# Side-chain substitutions in an antibody Fv against a Gracilibacillus thioredoxin family protein

The target was a thioredoxin family protein from Gracilibacillus.

Target sequence: MEDQRIDVYISDNNTECERLVDFLQEADISFTLKNTTENKQHLTDLQKNNIYLTPAIIIDDHYQVIGFQPDKIRRFLRK

Starting Fv, with heavy and light chains each numbered sequentially: VH: QVQLKQSGPGLVQPGGSLSITCTVSGFSLSKYGVHWVRQSPGKGLEWLGVITLDGDTTYNTPFTSRLSINKDNSKSQVFFKMNSLQSNDTAIYYCARSTGLFGRYFGYWGQGTLVTVSA VL: DIQMTQSPVILSVSPGERVSFSCRASQSVDFGLHWYQQRTNGSPRLLIKYGEDLVSGIPSRFSGSGSGTDFTLSINSVESEDIADYYCQQSFNYPYTFGAGTKLELK

Folding the sequences together gives this model.
Amino acid sequence: MEDQRIDVYISDNNTECERLVDFLQEADISFTLKNTTENKQHLTDLQKNNIYLTPAIIIDDHYQVIGFQPDKIRRFLRK
Amino acid sequence: QVQLKQSGPGLVQPGGSLSITCTVSGFSLSKYGVHWVRQSPGKGLEWLGVITLDGDTTYNTPFTSRLSINKDNSKSQVFFKMNSLQSNDTAIYYCARSTGLFGRYFGYWGQGTLVTVSA
Amino acid sequence: DIQMTQSPVILSVSPGERVSFSCRASQSVDFGLHWYQQRTNGSPRLLIKYGEDLVSGIPSRFSGSGSGTDFTLSINSVESEDIADYYCQQSFNYPYTFGAGTKLELK
């Protein structure tokens, strides 16, 4: 089974970020959490991808989903 | 199965103390916080406080001087203690597990403990 | 503290009718609003989280909508087992706060 790289960028005090993380956890999807409030390098990395909003998901260093869009996320998941 | 089981009902005299033990199963207290909520005719559902996975506590402001929440992870038990009860503290007291990483909503509840403060 | 106002106090409906419950927050809670059902002598039961997200195991006749300050819980065809009190709860700020509830009863 091939493991996907799933990077989840969040910020503090953002309920849409909470909603996304809750969705991934309920779906039993493994991910790396990158909190842009706690570590500003994560904010810089996100902005280098021309993404200026959280939550954001980057899958396999390639596919990007901005905001809470579960149907888009499911399309890029290999299960 | 996730379950929270609370110790039985209490009758407390005014000025007395309340102790409730919440015994949990199906999850680890090192991974989830446990909240306390009471329900009374006068104030309805009222959030009292939380003990987090790390053992930190936050209490609703009116209760900070008389409420203490502790836990023993190895025994899967959370301990609720409240002092200086008065008649308006008569309520059903619940322990509840938060769900998810952020602990925002309560997916699992204990059966409740009826506490009556006699005048 | 964020005040949660539920209306109406009582809903009387016939089986099969659509019903809606209103919850208003005194300030924006963004998506941090959750709905509970409580039957007589029962503990609260989570139905909807984050305004619109149906909890696993809850019947699909339940739905939630809204964000910010105005939220709605709906049952598209009421069944007798839905007779209960319904509460909203915000998680945007401590202390978490609940509405006073809406009682659903059958005519």

All structures and binding outcomes described here were predicted by a model, and none was measured in an experiment.

## 1. Light Y50L

The substitution Y50L, in light CDR-L2, was predicted to be strongly deleterious. Light Tyr50 had lain against Glu18, Arg19 and Asp22 on a target helix and formed a hydrogen bond with Glu18. With leucine there, the model could not place the antibody reliably. Leucine lacks both the flat ring and the hydroxyl, so it was probably a poor partner for this charged surface. The starting design was retained.

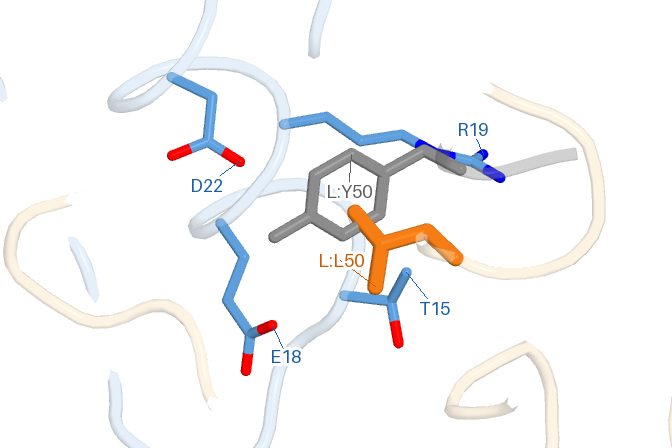
Light Y50L near target Thr15, Glu18, Arg19 and Asp22, with the old side chain in gray, the new one in orange and target residues in blue. Here and below, any dashes link polar atoms that lie close in one sampled model; the discussion ignores those that don't recur across predictions.

## 2. Light G32D

With G32D in light CDR-L1, the antibody was far less likely to bind, by the model. Light Gly32 had only grazed target Thr15, and the variant yielded no dependable binding arrangement. An aspartate may have crowded a spot where only glycine fitted, or brought negative charge too close to target Glu18. The glycine stayed.

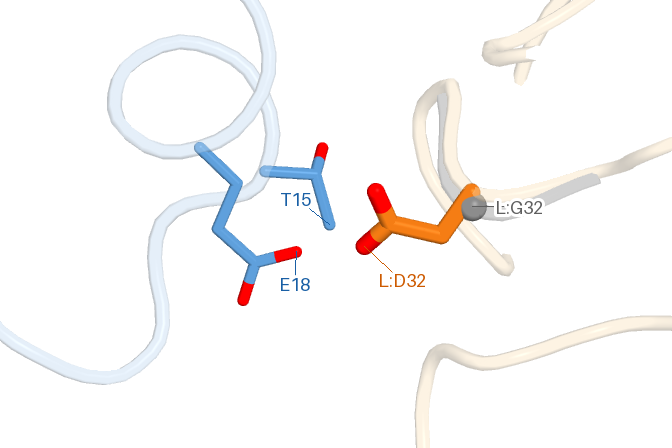
Light G32D, with the variant laid onto the earlier design's pose, near target Thr15 and Glu18.

## 3. Light D30Q

D30Q, also in light CDR-L1, was predicted to strengthen binding. Light Asp30 had simply rested against target Thr15. Glutamine preserved that contact and added hydrogen bonds to Thr15 and to the backbone of both Asn13 and Thr15, where a target loop leads into the helix. Glutamine reaches farther than aspartate, and its amide can donate hydrogen bonds as well as accept them, which plausibly explained the gain. This variant became the best design so far.

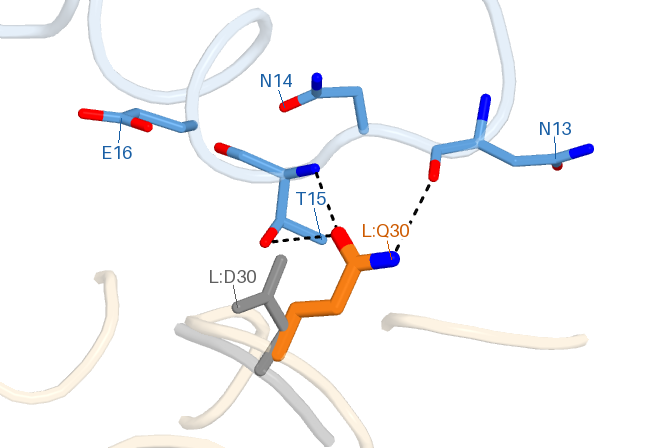
Light D30Q beside target Asn13, Asn14, Thr15 and Glu16.

## 4. Heavy G100S and light Y50E

The modelled interface deteriorated sharply when G100S in heavy CDR-H3 was combined with light Y50E. Heavy Gly100 had been at the fringe of target Asp22 and Gln25, while light Tyr50 covered Glu18, Arg19 and Asp22. The variant had no well-defined position on the target. Glutamate at light 50 might have paired with Arg19, but it removed the ring and placed an acid near the acidic Glu18 and Asp22. The serine's share of the damage could not be separated, and neither substitution was kept.

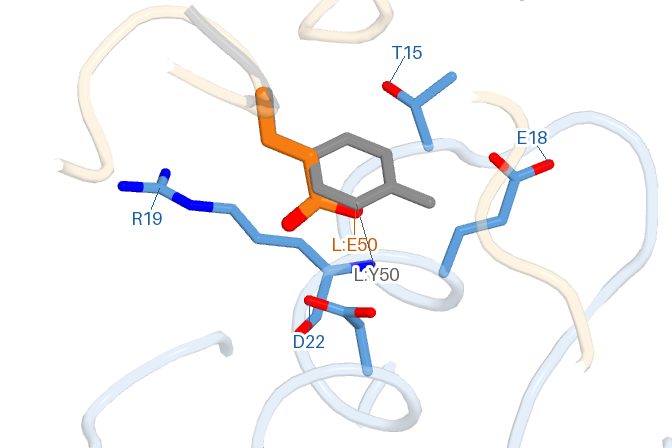
Light Y50E, with the variant superimposed on the earlier design's pose, near target Thr15, Glu18, Arg19 and Asp22.

## 5. Light F92W

The substitution F92W in light CDR-L3 was predicted to be neutral. Light Phe92 had leaned on target Thr15. The larger tryptophan touched Asn13 as well, and light Phe31 gained a contact with target Arg19. The position evidently had room for a bigger ring, but the added contacts brought no clear advantage. The best design so far kept its phenylalanine.

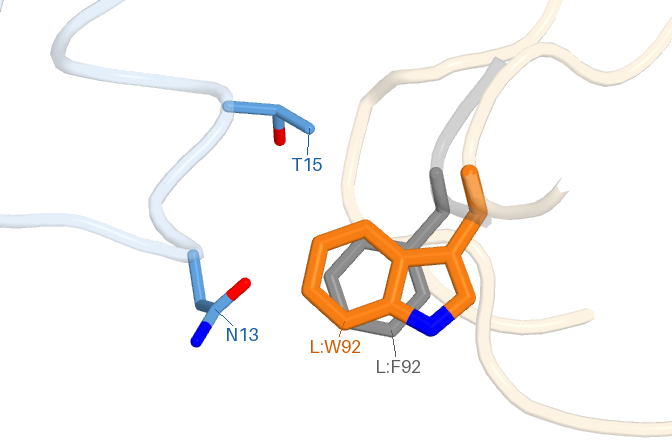
Light F92W beside target Asn13 and Thr15.

## 6. Heavy G100D and light Y50E

Heavy G100D together with light Y50E was expected to hurt severely. The light touch of heavy Gly100 on target Asp22 and Gln25, and the broad contact of light Tyr50 with Glu18, Arg19 and Asp22, gave way to a complex that the model could not settle. Both new carboxylates would have lain near Asp22, so repulsion was a plausible contributor. Because Y50L alone had been so damaging, loss of the tyrosine might also have been sufficient. The variant was discarded.

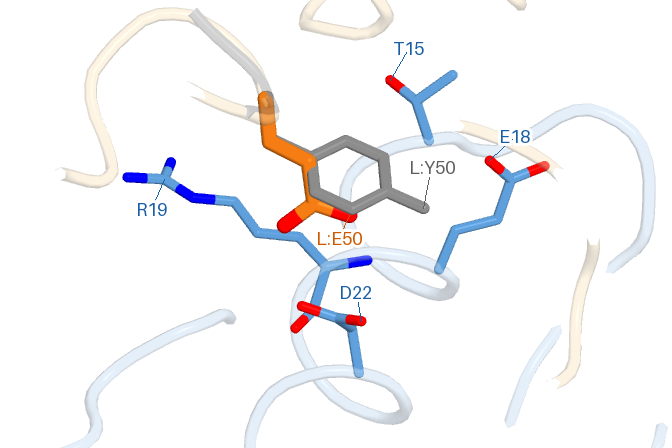
Light Y50E, with the variant overlaid on the earlier design's pose, near target Thr15, Glu18, Arg19 and Asp22.

## 7. Heavy Y105K and light Y50S

Y105K in heavy CDR-H3, paired with light Y50S, was predicted to weaken binding greatly. Heavy Tyr105 had pressed against target Asp22 and hydrogen-bonded to it, and light Tyr50 had met the same residue along with Glu18 and Arg19. Without these tyrosines, no reliable bound arrangement emerged. Lysine offered a complementary charge and serine a hydroxyl, but neither supplied a broad, rigid surface. The pair was rejected, although the effect of Y105K by itself remained unknown.

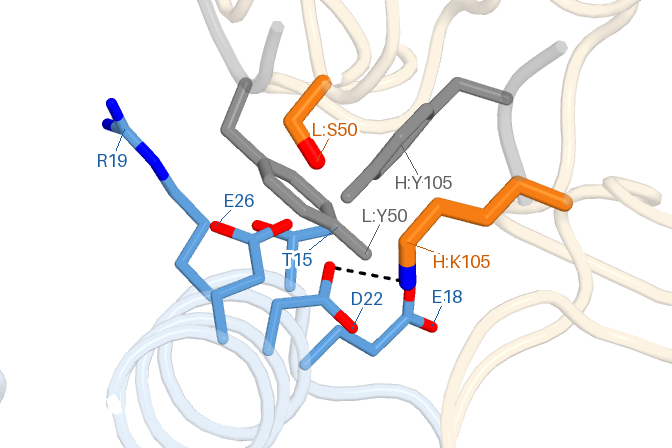
Light Y50S and heavy Y105K near target Thr15, Glu18, Arg19, Asp22 and Glu26.

## 8. Light F31L

F31L in light CDR-L1 was predicted to be beneficial. In the best design so far, light Phe31 lay against target Glu16 and made a hydrogen bond to Thr15 involving the backbone. Leucine did the same, so the contacts did not explain the improvement. The smaller side chain may simply have fitted more comfortably at the start of the helix. Leu31 joined light Gln30 in the best design so far.

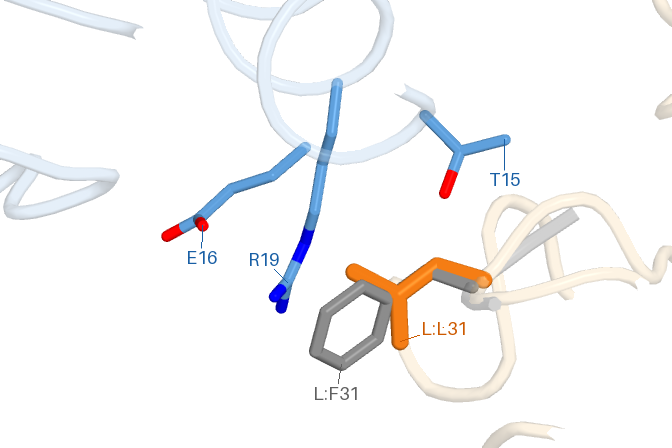
Light F31L beside target Thr15, Glu16 and Arg19.

## 9. Heavy T99Y and G107N

The modelled interface improved with T99Y and G107N, both in heavy CDR-H3. Neither original residue had made a persistent contact with the target. The new Tyr99 lay along target Asp22, Gln25 and Glu26 and hydrogen-bonded to the backbone of the last two, whereas Asn107 stayed out of contact.

A long aromatic side chain with a polar tip was well suited to reaching this far end of the helix, making the tyrosine the likelier source of the gain. Neither substitution was tested alone, however, and Asn107 could have influenced the shape of the loop. Both entered the best design so far.

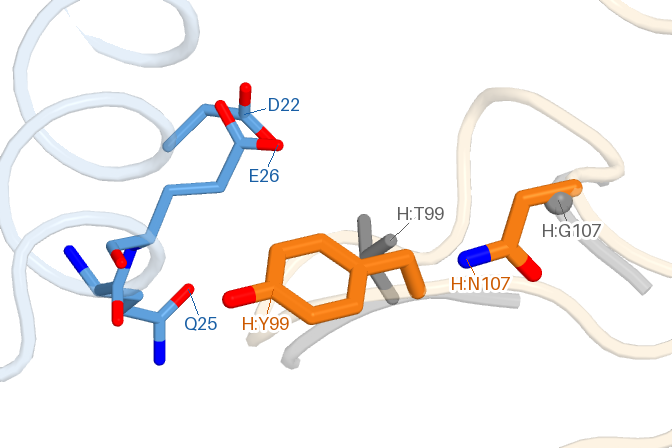
Heavy T99Y and G107N, with target Asp22, Gln25 and Glu26.

## 10. Heavy F102K

By the model, F102K in heavy CDR-H3 made the antibody much less likely to bind. Heavy Phe102 had covered target Glu18 and Val21. Lysine held no lasting contact with the target, despite the nearby glutamate, and heavy Tyr99 lost its contact with Asp22. The site appeared to need a nonpolar surface against Val21 more than a charge opposite Glu18, and the ring may also have steadied the loop. Phe102 was retained.

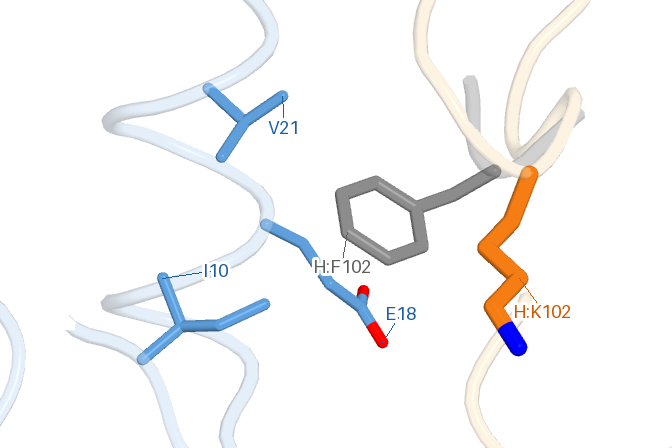
Heavy F102K near target Ile10, Glu18 and Val21.

## 11. Heavy L101V and light F92W

The combination of L101V in heavy CDR-H3 with light F92W was predicted to be deleterious. Heavy Leu101 had rested on target Val21 and shared a backbone hydrogen bond with Gln25. The shorter valine lost both interactions and merely lay against Gln25. Light Trp92 again touched target Asn13 in addition to Thr15. Since F92W had been neutral in an earlier design, the valine was the more probable cause. Neither substitution was adopted.

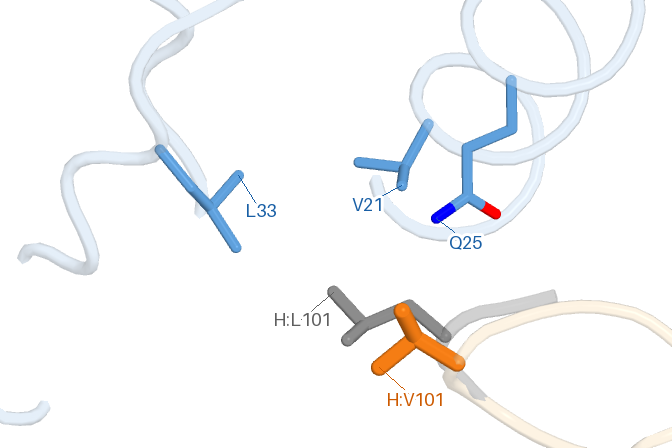
Heavy L101V near target Val21, Gln25 and Leu33.

## 12. Heavy L101V and light L33V

Heavy L101V with L33V in light CDR-L1 was also expected to hurt. This time heavy Val101 touched target Gln25 and preserved the backbone hydrogen bond, but it again fell short of Val21. Light position 33 did not engage the target as either leucine or valine, although light Leu31 gained a packing contact with target Thr15. Loss of the nonpolar contact with Val21 was a plausible cost, but an indirect effect of L33V could not be excluded. The best design so far was unchanged.

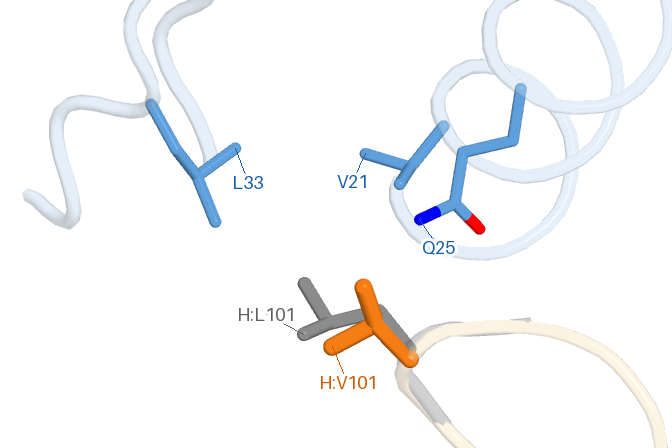
Heavy L101V with target Val21, Gln25 and Leu33.

## 13. Heavy G100K and L101V

The neighboring heavy substitutions G100K and L101V were predicted to weaken binding. Lys100, like the glycine before it, only brushed target Gln25. Val101 touched both Val21 and Gln25 but lacked the backbone hydrogen bond, while light Lys49 gained a packing contact with target Asp22.

Across the variants containing it, valine never held the Val21 contact and the hydrogen bond together, as leucine did. This suggested that a short side chain, branched close to the backbone, fitted the position less well, although L101V was never tested alone. This pair was set aside too.

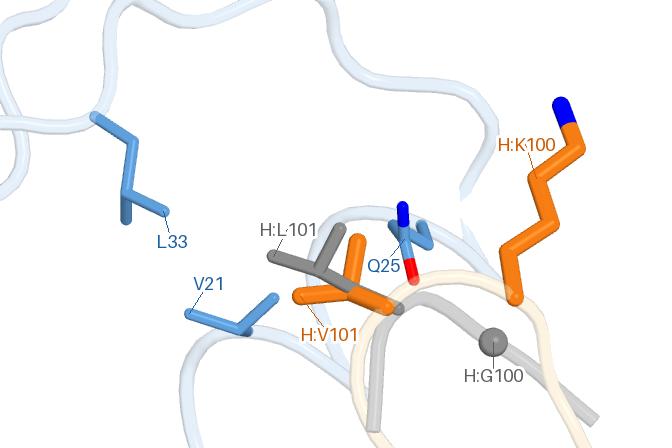
Heavy L101V and G100K near target Val21, Gln25 and Leu33.

## 14. Heavy D56S

D56S in heavy CDR-H2 left predicted binding essentially unchanged. Neither the aspartate nor the serine made sustained contact with the target. Removing a negative charge this far from the interface apparently mattered little, even against a largely acidic site. Asp56 remained in place.

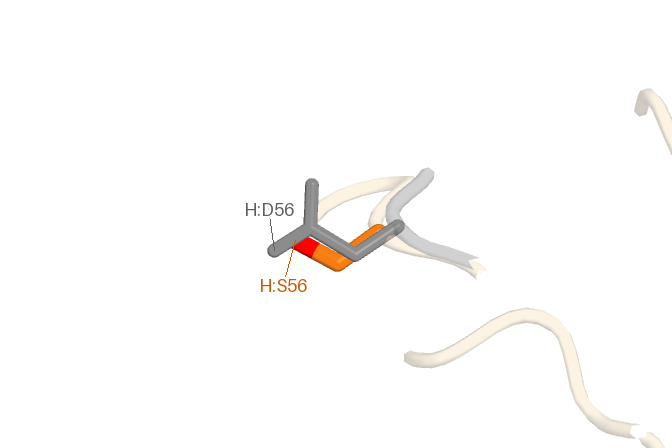
Heavy D56S, with no target residue close enough to be drawn.

## 15. Heavy F102H

With heavy F102H, the modelled interface deteriorated. Histidine still contacted target Glu18 and Val21, as phenylalanine had, but heavy Tyr99 again lost touch with Asp22. The penalty was smaller than that of lysine, consistent with a ring preserving part of the fit. The smaller, more polar imidazole was probably a poorer cover for Val21, and the phenylalanine was kept.

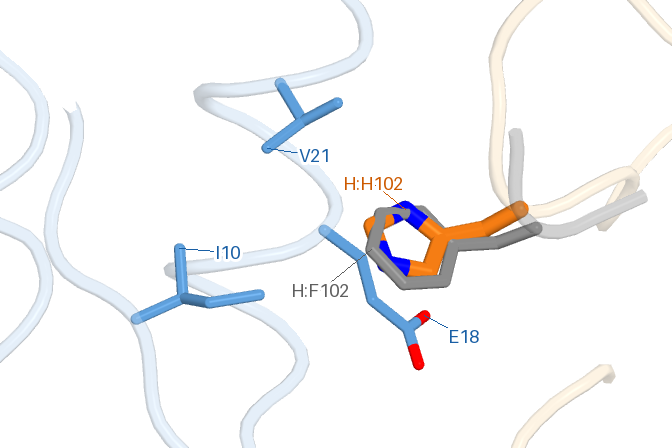
Heavy F102H near target Ile10, Glu18 and Val21.

## The best design and what the predictions favored

The best design overall was variant 9, carrying light D30Q and F31L with heavy T99Y and G107N. It was far more likely to bind than the starting design, by the model, and its interface was predicted with confidence.

Final Fv: VH: QVQLKQSGPGLVQPGGSLSITCTVSGFSLSKYGVHWVRQSPGKGLEWLGVITLDGDTTYNTPFTSRLSINKDNSKSQVFFKMNSLQSNDTAIYYCARSYGLFGRYFNYWGQGTLVTVSA VL: DIQMTQSPVILSVSPGERVSFSCRASQSVQLGLHWYQQRTNGSPRLLIKYGEDLVSGIPSRFSGSGSGTDFTLSINSVESEDIADYYCQQSFNYPYTFGAGTKLELK

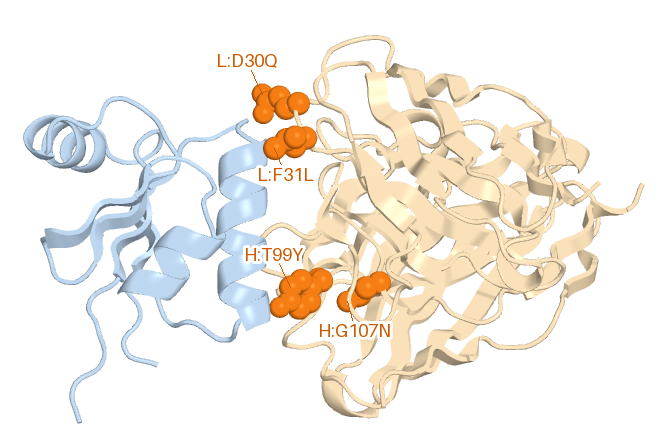
The whole final complex, with the target in pale blue, the binder in pale orange and the side chains that differ from the start as orange spheres.

The predictions favored a binder that followed the target helix from Thr15 to Glu26. At the start of the helix, they preferred an amide at light 30 that could hydrogen-bond to Asn13 and Thr15, and leucine over phenylalanine at light 31. Either phenylalanine or tryptophan served at light 92.

In the middle, they favored tyrosine at light 50, lying across Glu18, Arg19 and Asp22, with heavy Tyr105 also meeting Asp22. Salt bridges surrounded these rings, linking heavy Arg104 to Glu18, light Glu52 and Asp53 to Arg19, and the light framework residue Lys49 to Asp22 and Glu26. These charged residues were never varied, so their individual worth was unknown. Farther along, the model preferred the nonpolar heavy Leu101 and Phe102 against Val21, with heavy Tyr99, introduced alongside Asn107, reaching the backbone of Gln25 and Glu26.

The predictions argued most strongly against replacing light Tyr50, putting aspartate at light Gly32, or giving heavy 102 a charged side chain. Histidine at heavy 102 and variants with valine at heavy 101 were also disfavored. Every variant that replaced heavy Gly100 fared worse, though always alongside another suspect substitution. Charged as this target's surface was, the predictions favored keeping the rings and nonpolar side chains that fitted the helix and adding hydrogen bonds at its ends.